The target is a MAE-28990/MAE-18760-like HEPN domain-containing protein from Streptococcus: MTEYEKLKMEINHFINVISIYEKSIMGIPNVLNNLFEIQIESISEDLFEQEYRLQIKNRDNFEAIVKIMKSNSILMLYNLVESTIRVSMLDYYSCLNDKQLSFSQAIESIQKLWVKNHLNQTNSNELNQKVFNLILNVINNNYSVEIERESFHLSGNADVKEMKRILETHGITYNNDSFRDFGGALLTIKNKRNYLAHGNISFEDNGGRFSIQDINELKDKTYQCLDYFISLINSAITNQEFMSQDL

The starting design is a 65-residue minibinder with two helices: MKEIPEEDMRELKRMAEEFLKRFQEERDDGGDDDDIGDPAADLFVEFWKEFKKEGKKLRARRRRR

Modelled complex:
């Protein structure tokens, strides 16, 4: 079972529990009405009022817990997005690196990425000398084009826009229409995760803004979007799209 | 990659040195160190395309002689 499939199972289970808890709260139908009918016959007013306040407090506690759980489901969806992008790209780099391509054998996008990563750790005062040395080493075919796993970074901004940027940086073709329906959902998940992480909104207040239907819609769109992204990376690996077709 | 004759290598090295001079001039005009990696990578790849093209021309001239 892939990490993607494991995380989806966890999210599905968690959302199912939210749904059960929410139905249980709604399934306490007119508990006050039932208490009034039974307790008026057999309980003093003071005991009834104490029981009434306890019932309201317990319901409010359960409602708060459901809202907090909804916020956590959004965090789990964001974690799925970020983890899936990272794992997919690390798999892509592993396959690329196994080919031990010369600079000329890589497509332009990979050439640029490799040069950028090679030069980013350079002091500006030494950049000219390092560029010159890099040119000579590439001319002499002294390097294998390999992308270090540690060079891949996500900065808490994982959404459709970031997915497109990553695909374009790696020369992987995609269909804009295939991403059309997901941007709003993934942007919502990213923004709410950032607000929760910075303490700009409480888990309860954020969760109160979403119905279980809203959470399921975010989930479904996230899965569809990630399925497409994974398919692009897998196709790029299978077709070795990082290799130049020039002989 | 096929081995490049010594004479052609000297000419291609001269091309690399001329490219580095242009690269230095474009950096000096920009004056901003924040984006060193991205502009440098673009220029490097453009140089590489030009270098490959000139290498093909030099080998073609030798065959005709």
């Amino acid at each position: 079972m892939t990490e993607y499939e494991k995380l989806k199972m966890e999210i599905n289970h968690f959302i199912n529990v939210i749904s059960i808890y929410e139905k249980s709260i709604m399934g306490i139908p007119n508990v006050l009405n039932n208490l009034f009918e039974i307790q008026i016959e057999s309980i003093s007013e003071d005991l009834f009022e104490q029981e009434y306040r306890l019932q309201i407090k317990n319901r409010d506690n359960f409602e708060a817990i459901v809202k907090i759980m909804k916020s956590n489901s959004i965090l789990m969806l964001y974690n799925l997005v970020e983890s899936t992008i990272r794992v997919s790209m690390l798999d892509y780099y592993s396959c690329l690196n196994d080919k031990q391509l010369s600079f000329s054998q890589a497509i332009e996008s990979i050439q640029k990425l490799w040069v950028k990563n090679h030069l980013n750790q350079t002091n500006s005062n030494e950049l000219n000398q390092k560029v010159f040395n890099l040119i000579l080493n590439v001319i002499n075919n002294n390097y294998s084009v390999e992308i270090e796993r540690e060079s891949f970074h996500l900065s808490g901004n994982a959404d459709v826009k970031e997915m497109k940027r990553i695909l374009e940086t790696h020369g992987i073709t995609y269909n804009n229409d295939s991403f059309r329906d997901f941007g709003g959902a993934l942007l919502t998940i990213k923004n709410k995760r950032n607000y929760l992480a910075h303490g700009n909104i409480s888990f309860e207040d954020n969760g109160g803004r979403f119905s279980i239907q809203d959470i399921n819609e975010l989930k479904d769109k996230t899965y569809q979007c990630l399925d497409y992204f994974i398919s692009l990376i897998n196709s790029a690996i299978t077709n070795q799209e990082f290799m130049s077709q020039d002989l | 990659m096929k081995e490049i004759p010594e004479e052609d290598m000297r000419e291609l090295k001269r091309m690399a040195e001329e490219f580095l001079k242009r690269f230095q001039e474009e950096r000096d005009d920009g004056g901003d160190d924040d984006d060193i990696g991205d502009p440098a990578a673009d220029l490097f790849v453009e140089f590489w395309k030009e270098f490959k093209k000139e290498g093909k021309k030099l080998r073609a001239r030798r065959r005709r002689r």

The site on the target is mostly helical. Its hydrophobic residues include Phe103, Val115, Leu119, Leu127, Val131, Phe132, Leu134, Ile135, Leu136, Val138 and Ile139. Alongside them lie the charged Glu108, Lys112 and Lys116, and polar residues such as Gln111, Ser124 and Asn128. Throughout, residues numbered above 100 belong to the target, and those up to 65 to the binder.

All structures and outcomes here come from computed predictions, and no affinity has been measured. Each variant is made from and compared with the template, meaning the best design so far. The first template is the starting design, which cannot be placed on the target with confidence.

## Variant 1

Lys13Phe + Gly37Trp + Ala41Trp ranks lower than the template. The mutations add one aromatic side chain to the binder's first helix and two to its second. Large rings can bury much surface when they have room, but neither design has a reliable placement, so contacts cannot explain the drop. The template stays.

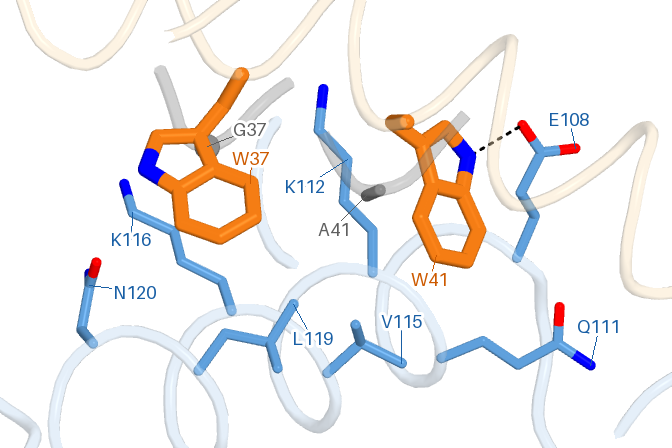
Ala41Trp and Gly37Trp near target Lys112, Val115, Lys116 and Leu119, with the old binder laid onto the new pose, old side chains in gray, new ones in orange and target residues in blue. The close-ups each come from a single predicted structure, whose polar contacts are dashed; some don't hold up in repeat predictions, and the text doesn't count them.

## Variant 2

Leu20Val + Gly37Met leaves predicted binding about the same. Valine shortens a hydrophobic side chain in helix 1, while methionine adds a flexible one to helix 2. The binder's position remains uncertain, leaving no contacts to interpret, and the template is unchanged.

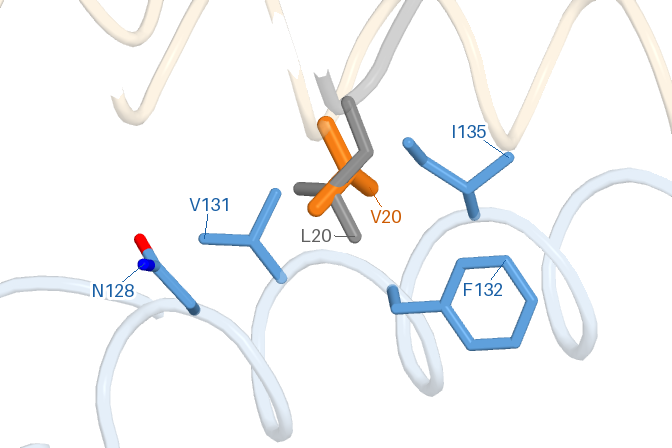
Leu20Val with target Asn128, Val131, Phe132 and Ile135.

## Variant 3

Glu17Gly + Ile36Ala + Trp48Tyr comes out ahead in the prediction, and the binder now takes a well-defined position. Tyr48, in helix 2, rests against target Phe103 and Val138, while Gly17 and Ala36 make no consistent contact with the target.

Tyrosine may fit this hydrophobic patch more easily than the larger tryptophan, although the other two mutations could act through the binder's own fold. None can be credited alone, and all three enter the template.

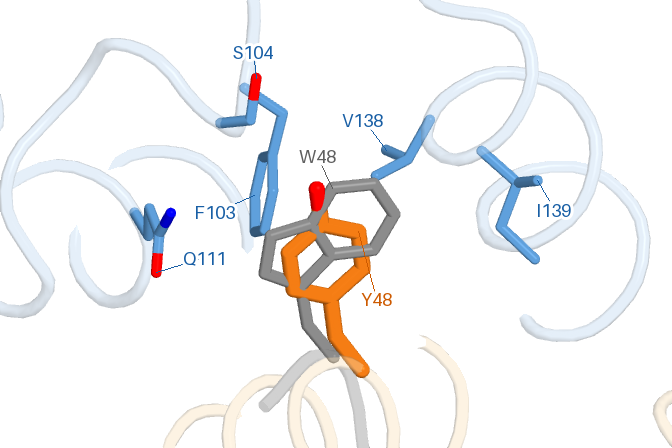
Trp48Tyr with target Phe103, Ser104, Val138 and Ile139.

## Variant 4

Phe44Ile + Phe51Val gives a poorer predicted binder and is set aside. In the template's second helix, Phe44 sits among target Phe103, Val115, Leu134, Ile135 and Val138, and Phe51 touches Ile139. The variant has no dependable placement. Both replacements are still hydrophobic, but they are smaller and beta-branched, so they may fill the surface less well and support the helix less.

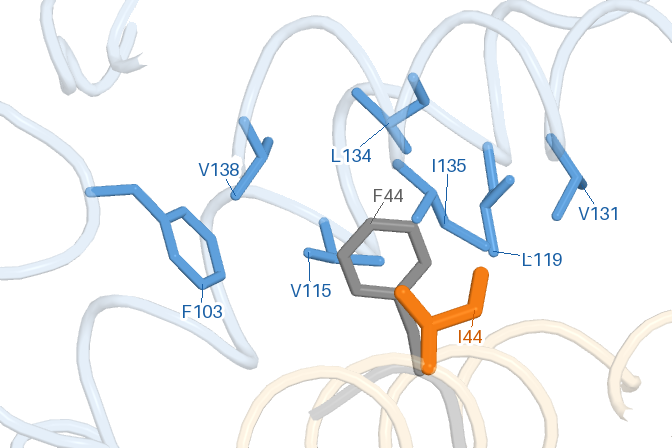
Phe44Ile among target Phe103, Val115, Leu134, Ile135 and Val138.

## Variant 5

Glu3Thr + Asp42Gln + Tyr48Met is predicted to be harmless, though with no gain the template stays. Loop position 3 has no steady contact before or after. Gln42 still lies against target Lys112, with a hydrogen bond replacing the aspartate's salt bridge. Met48 meets Phe103 and Val138, as tyrosine does. Elsewhere, binder Leu12 loses contact with Leu136.

The even result plausibly reflects new side chains that keep the old partners through different chemistry.

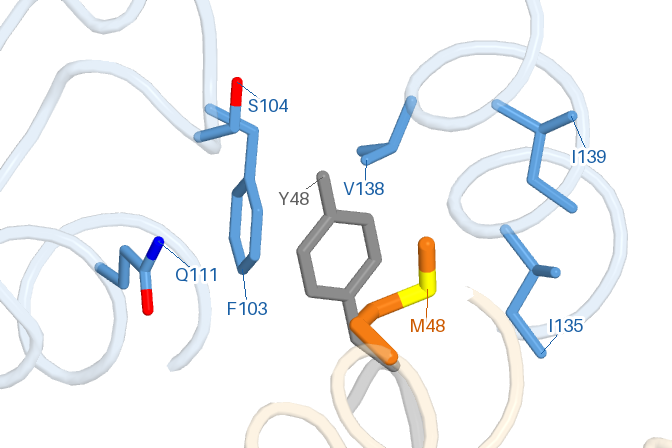
Tyr48Met with target Phe103, Ile135, Val138 and Ile139.

## Variant 6

With Asp34Glu + Asp42Met + Phe51Asp, predicted binding is weaker, and the template is kept. Asp34 has no regular partner in the template, but the other two helix 2 positions do. Methionine cannot reproduce the salt bridge from Asp42 to target Lys112, and Asp51 puts a charge where a ring covers Ile139. Either could be costly, though the variant's position is too uncertain to tell.

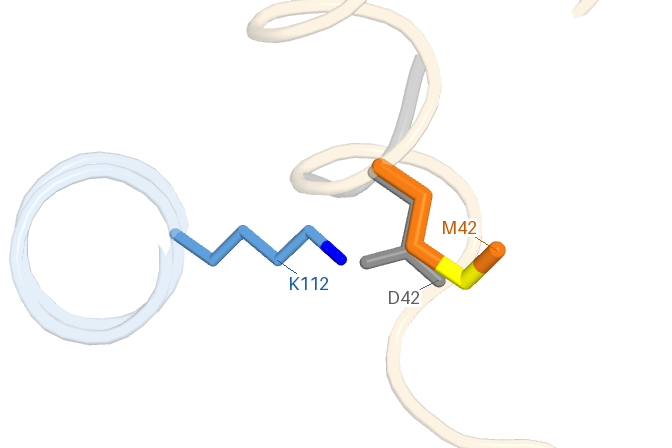
Asp42Met beside target Lys112.

## Variant 7

Gln24Leu + Val45Thr comes out behind in the prediction and is dropped. In the template, Gln24 of helix 1 only grazes target Asn128, whereas Val45 of helix 2 nestles against Glu108, Gln111 and Lys112. These polar residues have carbon-rich stems that suit a small hydrophobic partner. Threonine exchanges a methyl group for a hydroxyl and may spoil that fit. However, the variant no longer docks reliably, and Leu24 may share the blame.

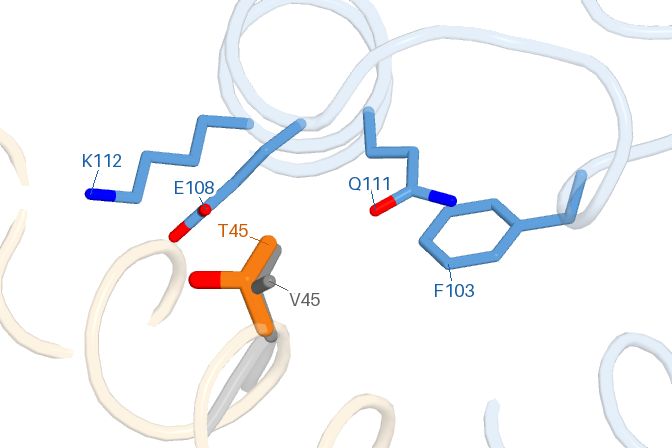
Val45Thr with target Phe103, Glu108, Gln111 and Lys112.

## Variant 8

Gln24Asn + Asp42Gly + Tyr48Phe ranks lower, so the template stands. No clear binding position remains. Asn24 shortens a marginal contact residue, Gly42 removes the side chain that pairs with target Lys112, and Phe48 keeps the ring used against Phe103 and Val138 but lacks the hydroxyl. Variant 5 manages without that hydroxyl, which makes Gly42 the likelier cause, especially as glycine tends to destabilize helices.

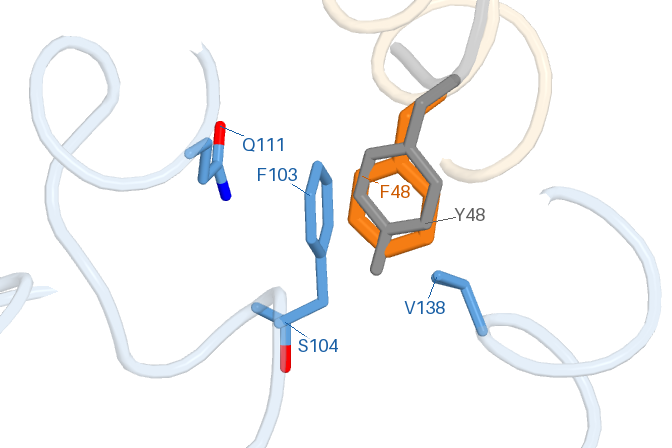
Tyr48Phe with target Phe103, Ser104, Gln111 and Val138.

## Variant 9

Lys13Arg + Leu20Val + Gly37Met makes predicted binding much stronger and becomes the template. Where Gly37 has no steady contact, Met37 reaches target Lys116, Leu119 and Asn120. Arg13 lies against Phe132, as lysine does, and position 20 shifts from Asn128 and Val131 to Leu127 and Asn128.

Other contacts move too. Binder Ile4 gains Leu136, and Met9 and Leu12 gain Phe132, while Phe23 leaves Leu119 and Val131 and Arg27 leaves Leu127. The benefit may combine new packing at position 37 with a reseating of helix 1. Two of these mutations together make no difference in variant 2, so the gain probably depends on Arg13, on the background from variant 3, or on both.

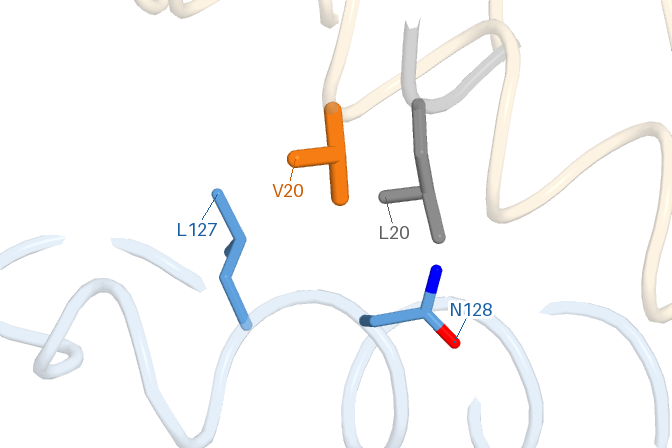
Leu20Val beside target Leu127 and Asn128, with the old binder laid onto the new pose.

## Variant 10

Leu12Met + Phe23Ile + Lys49Ser is predicted to be very harmful and is not kept. In helix 1, Met12 retains target Phe132, Ile135, Leu136 and Ile139, and Ile23 retains Leu127. In helix 2, Ser49 loses the lysine's salt bridge to Glu108. Binder Asp38 also loses its bridge to Lys112, Phe19 leaves Leu127, and Phe44 leaves Val131.

The missing charge pairs are a plausible cause, but Met12 and Ile23 could fit less well despite keeping their neighbors.

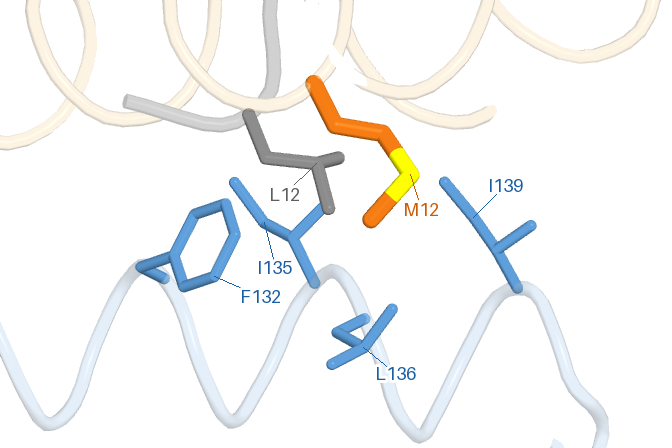
Leu12Met with target Phe132, Ile135, Leu136 and Ile139.

## Variant 11

Ala16Gly + Asp38Trp + Phe44Trp ranks far lower and is discarded. Ala16, in helix 1, fits against target Val131 and Phe132, whereas glycine only brushes Phe132. Trp38 touches Lys112, Leu113, Lys116 and Thr169, but gives up the aspartate's salt bridges to both lysines. Trp44 stays in its hydrophobic patch, exchanging Val131 for Val138.

Binder Phe47 gains Ile135, while Met9, Phe19 and Tyr48 lose Phe132, Leu127 and Ser104, respectively. The added bulk appears unable to make up for lost charge pairing and close fit.

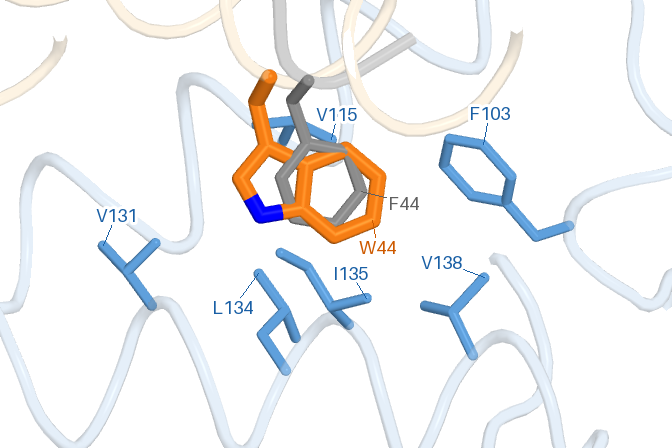
Phe44Trp among target Phe103, Val115, Val131, Leu134, Ile135 and Val138.

## Variant 12

Ala16Arg + Phe23Gln + Leu58Lys yields a much poorer predicted binder, and the template remains. Arginine puts a long, charged side chain where a methyl group meets target Val131 and Phe132. Glutamine removes the ring that lies on Leu127, while Leu58 has no steady target contact to lose. Crowding and polarity on the hydrophobic face of helix 1 are likely problems, although the variant cannot be placed well enough to confirm this.

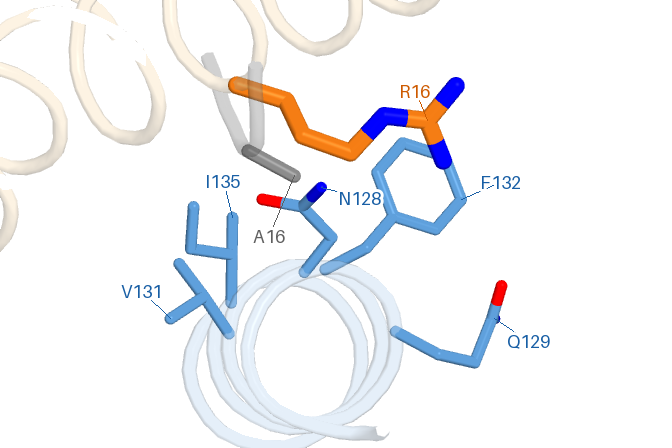
Ala16Arg with target Asn128, Val131, Phe132 and Ile135.

## Variant 13

Val20Lys + Asp38Gln + Ala41Glu falls far behind in the prediction and is dropped. Its placement is uncertain, so the clues come from the template. Lys20 brings a charge beside target Leu127, and Gln38 cannot form salt bridges with Lys112 and Lys116. Glu41 might seem suited to those lysines, but Ala41 sits directly against them and Val115, where a larger residue may have no room.

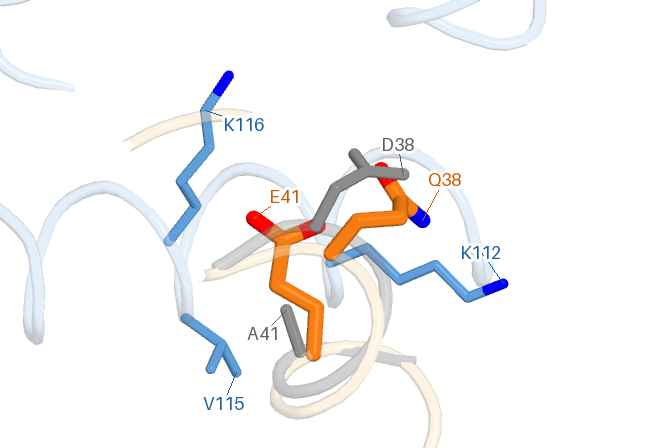
Ala41Glu and Asp38Gln with target Lys112, Val115 and Lys116.

## Variant 14

For Phe19Leu + Leu58Met, predicted binding is much weaker, so the template stays. Phe19, in helix 1, spans target Leu119, Leu127 and Val131. Leucine keeps Val131 and picks up Ile135, but misses both target leucines. Binder Val20 gains Val131, yet Leu12 loses Leu136, Phe44 loses Val131, and Asp38 loses its bridge to Lys112. Neither residue at position 58 engages the target steadily, so the lost reach of the ring is the likelier explanation.

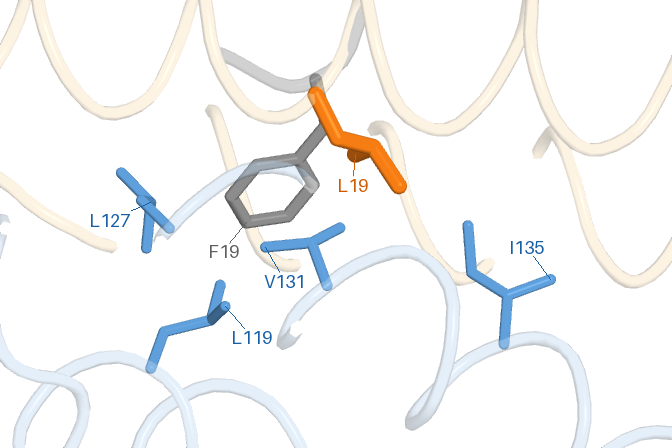
Phe19Leu with target Leu119, Leu127, Val131 and Ile135.

## Variant 15

Phe23Tyr + Gln24Arg ranks higher and becomes the template. In helix 1, Tyr23 preserves the ring's contact with target Leu127. Gln24 has no steady partner, but the longer arginine forms hydrogen bonds with Ser124, including its backbone. Binder Asp33 also gains a hydrogen bond to the backbone of Gln121, while Met15 gains Val131 and Phe47 gains Ile135. The new polar links may secure this edge of the interface, though the two mutations are not tested separately.

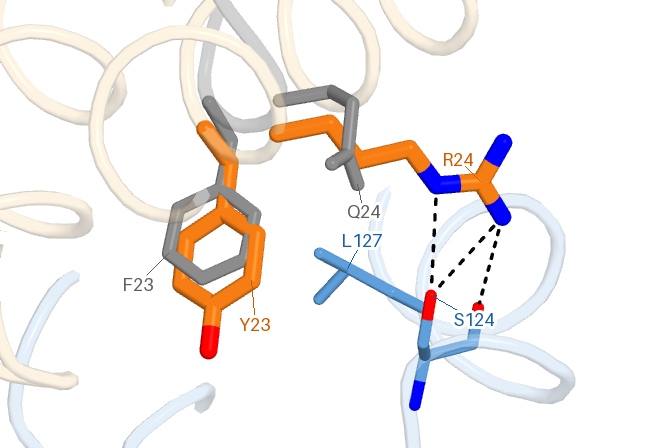
Phe23Tyr and Gln24Arg beside target Ser124 and Leu127.

## Variant 16

Ile4Pro + Phe19Leu ranks far lower and is not carried forward. Proline loses the contact between the binder's loop and target Leu136. Leu19 keeps only Val131, again giving up Leu119 and Leu127. Binder Asp38 and Phe44 gain packing against Lys116 and Val138, respectively, but Met15 leaves Val131, Arg24 loses a hydrogen bond to Ser124, and Asp33 loses its bond to Gln121.

Two large setbacks share Phe19Leu, which suggests that the ring matters, although neither isolates it.

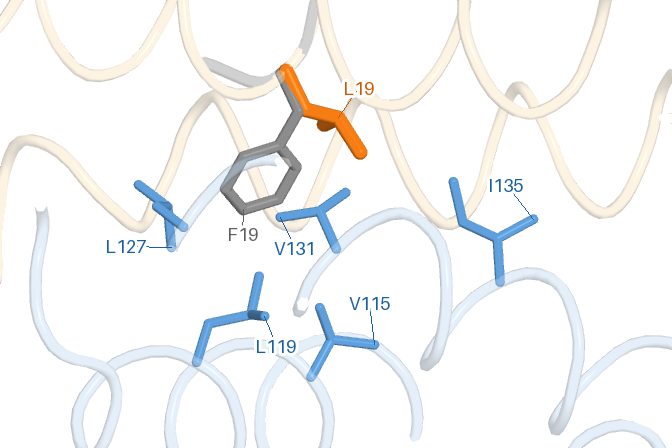
Phe19Leu with target Val115, Leu119, Leu127, Val131 and Ile135.

## The final design and its interface

The best design is variant 15, which combines its own mutations with those of variants 3 and 9. It ranks far higher than the start and has a confidently predicted interface.

Its sequence is: MKEIPEEDMRELRRMAGEFVKRYREERDDGGDDDDAMDPAADLFVEFYKEFKKEGKKLRARRRRR

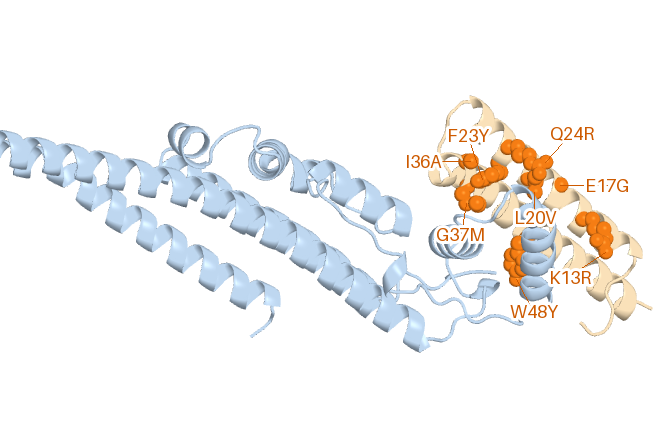
The whole final complex, with the target in pale blue, the binder in pale orange and side chains that differ from the start as orange spheres.

The predictions favor two helices that present a broad hydrophobic face. On helix 1, Leu12 covers target Phe132, Ile135, Leu136 and Ile139, a small Ala16 fits against Val131 and Phe132, and an aromatic Phe19 spans Leu119, Leu127 and Val131. Val20 and Tyr23 add cover on Leu127. On helix 2, Phe44 fills the patch around Phe103, Val115 and Ile135, supported by a flexible Met37, compact Ala41 and Val45, and aromatic Tyr48 and Phe51. Methionine also appears tolerated at position 48.

Around this face, the predictions favor complementary polar groups: aspartates at binder positions 34, 38 and 42 facing the target's Lys112 and Lys116, Lys49 facing Glu108, and Arg24 donating hydrogen bonds to Ser124. Glutamine seems an acceptable substitute at 42.

Because the mutations come in groups, the lessons for single positions remain inferences. The predictions argue against smaller side chains at 19, 44 and 51, large or charged ones at 16 and 41, polar groups in place of hydrophobic contacts, and the removal of partners for the target's Glu108, Lys112 and Lys116.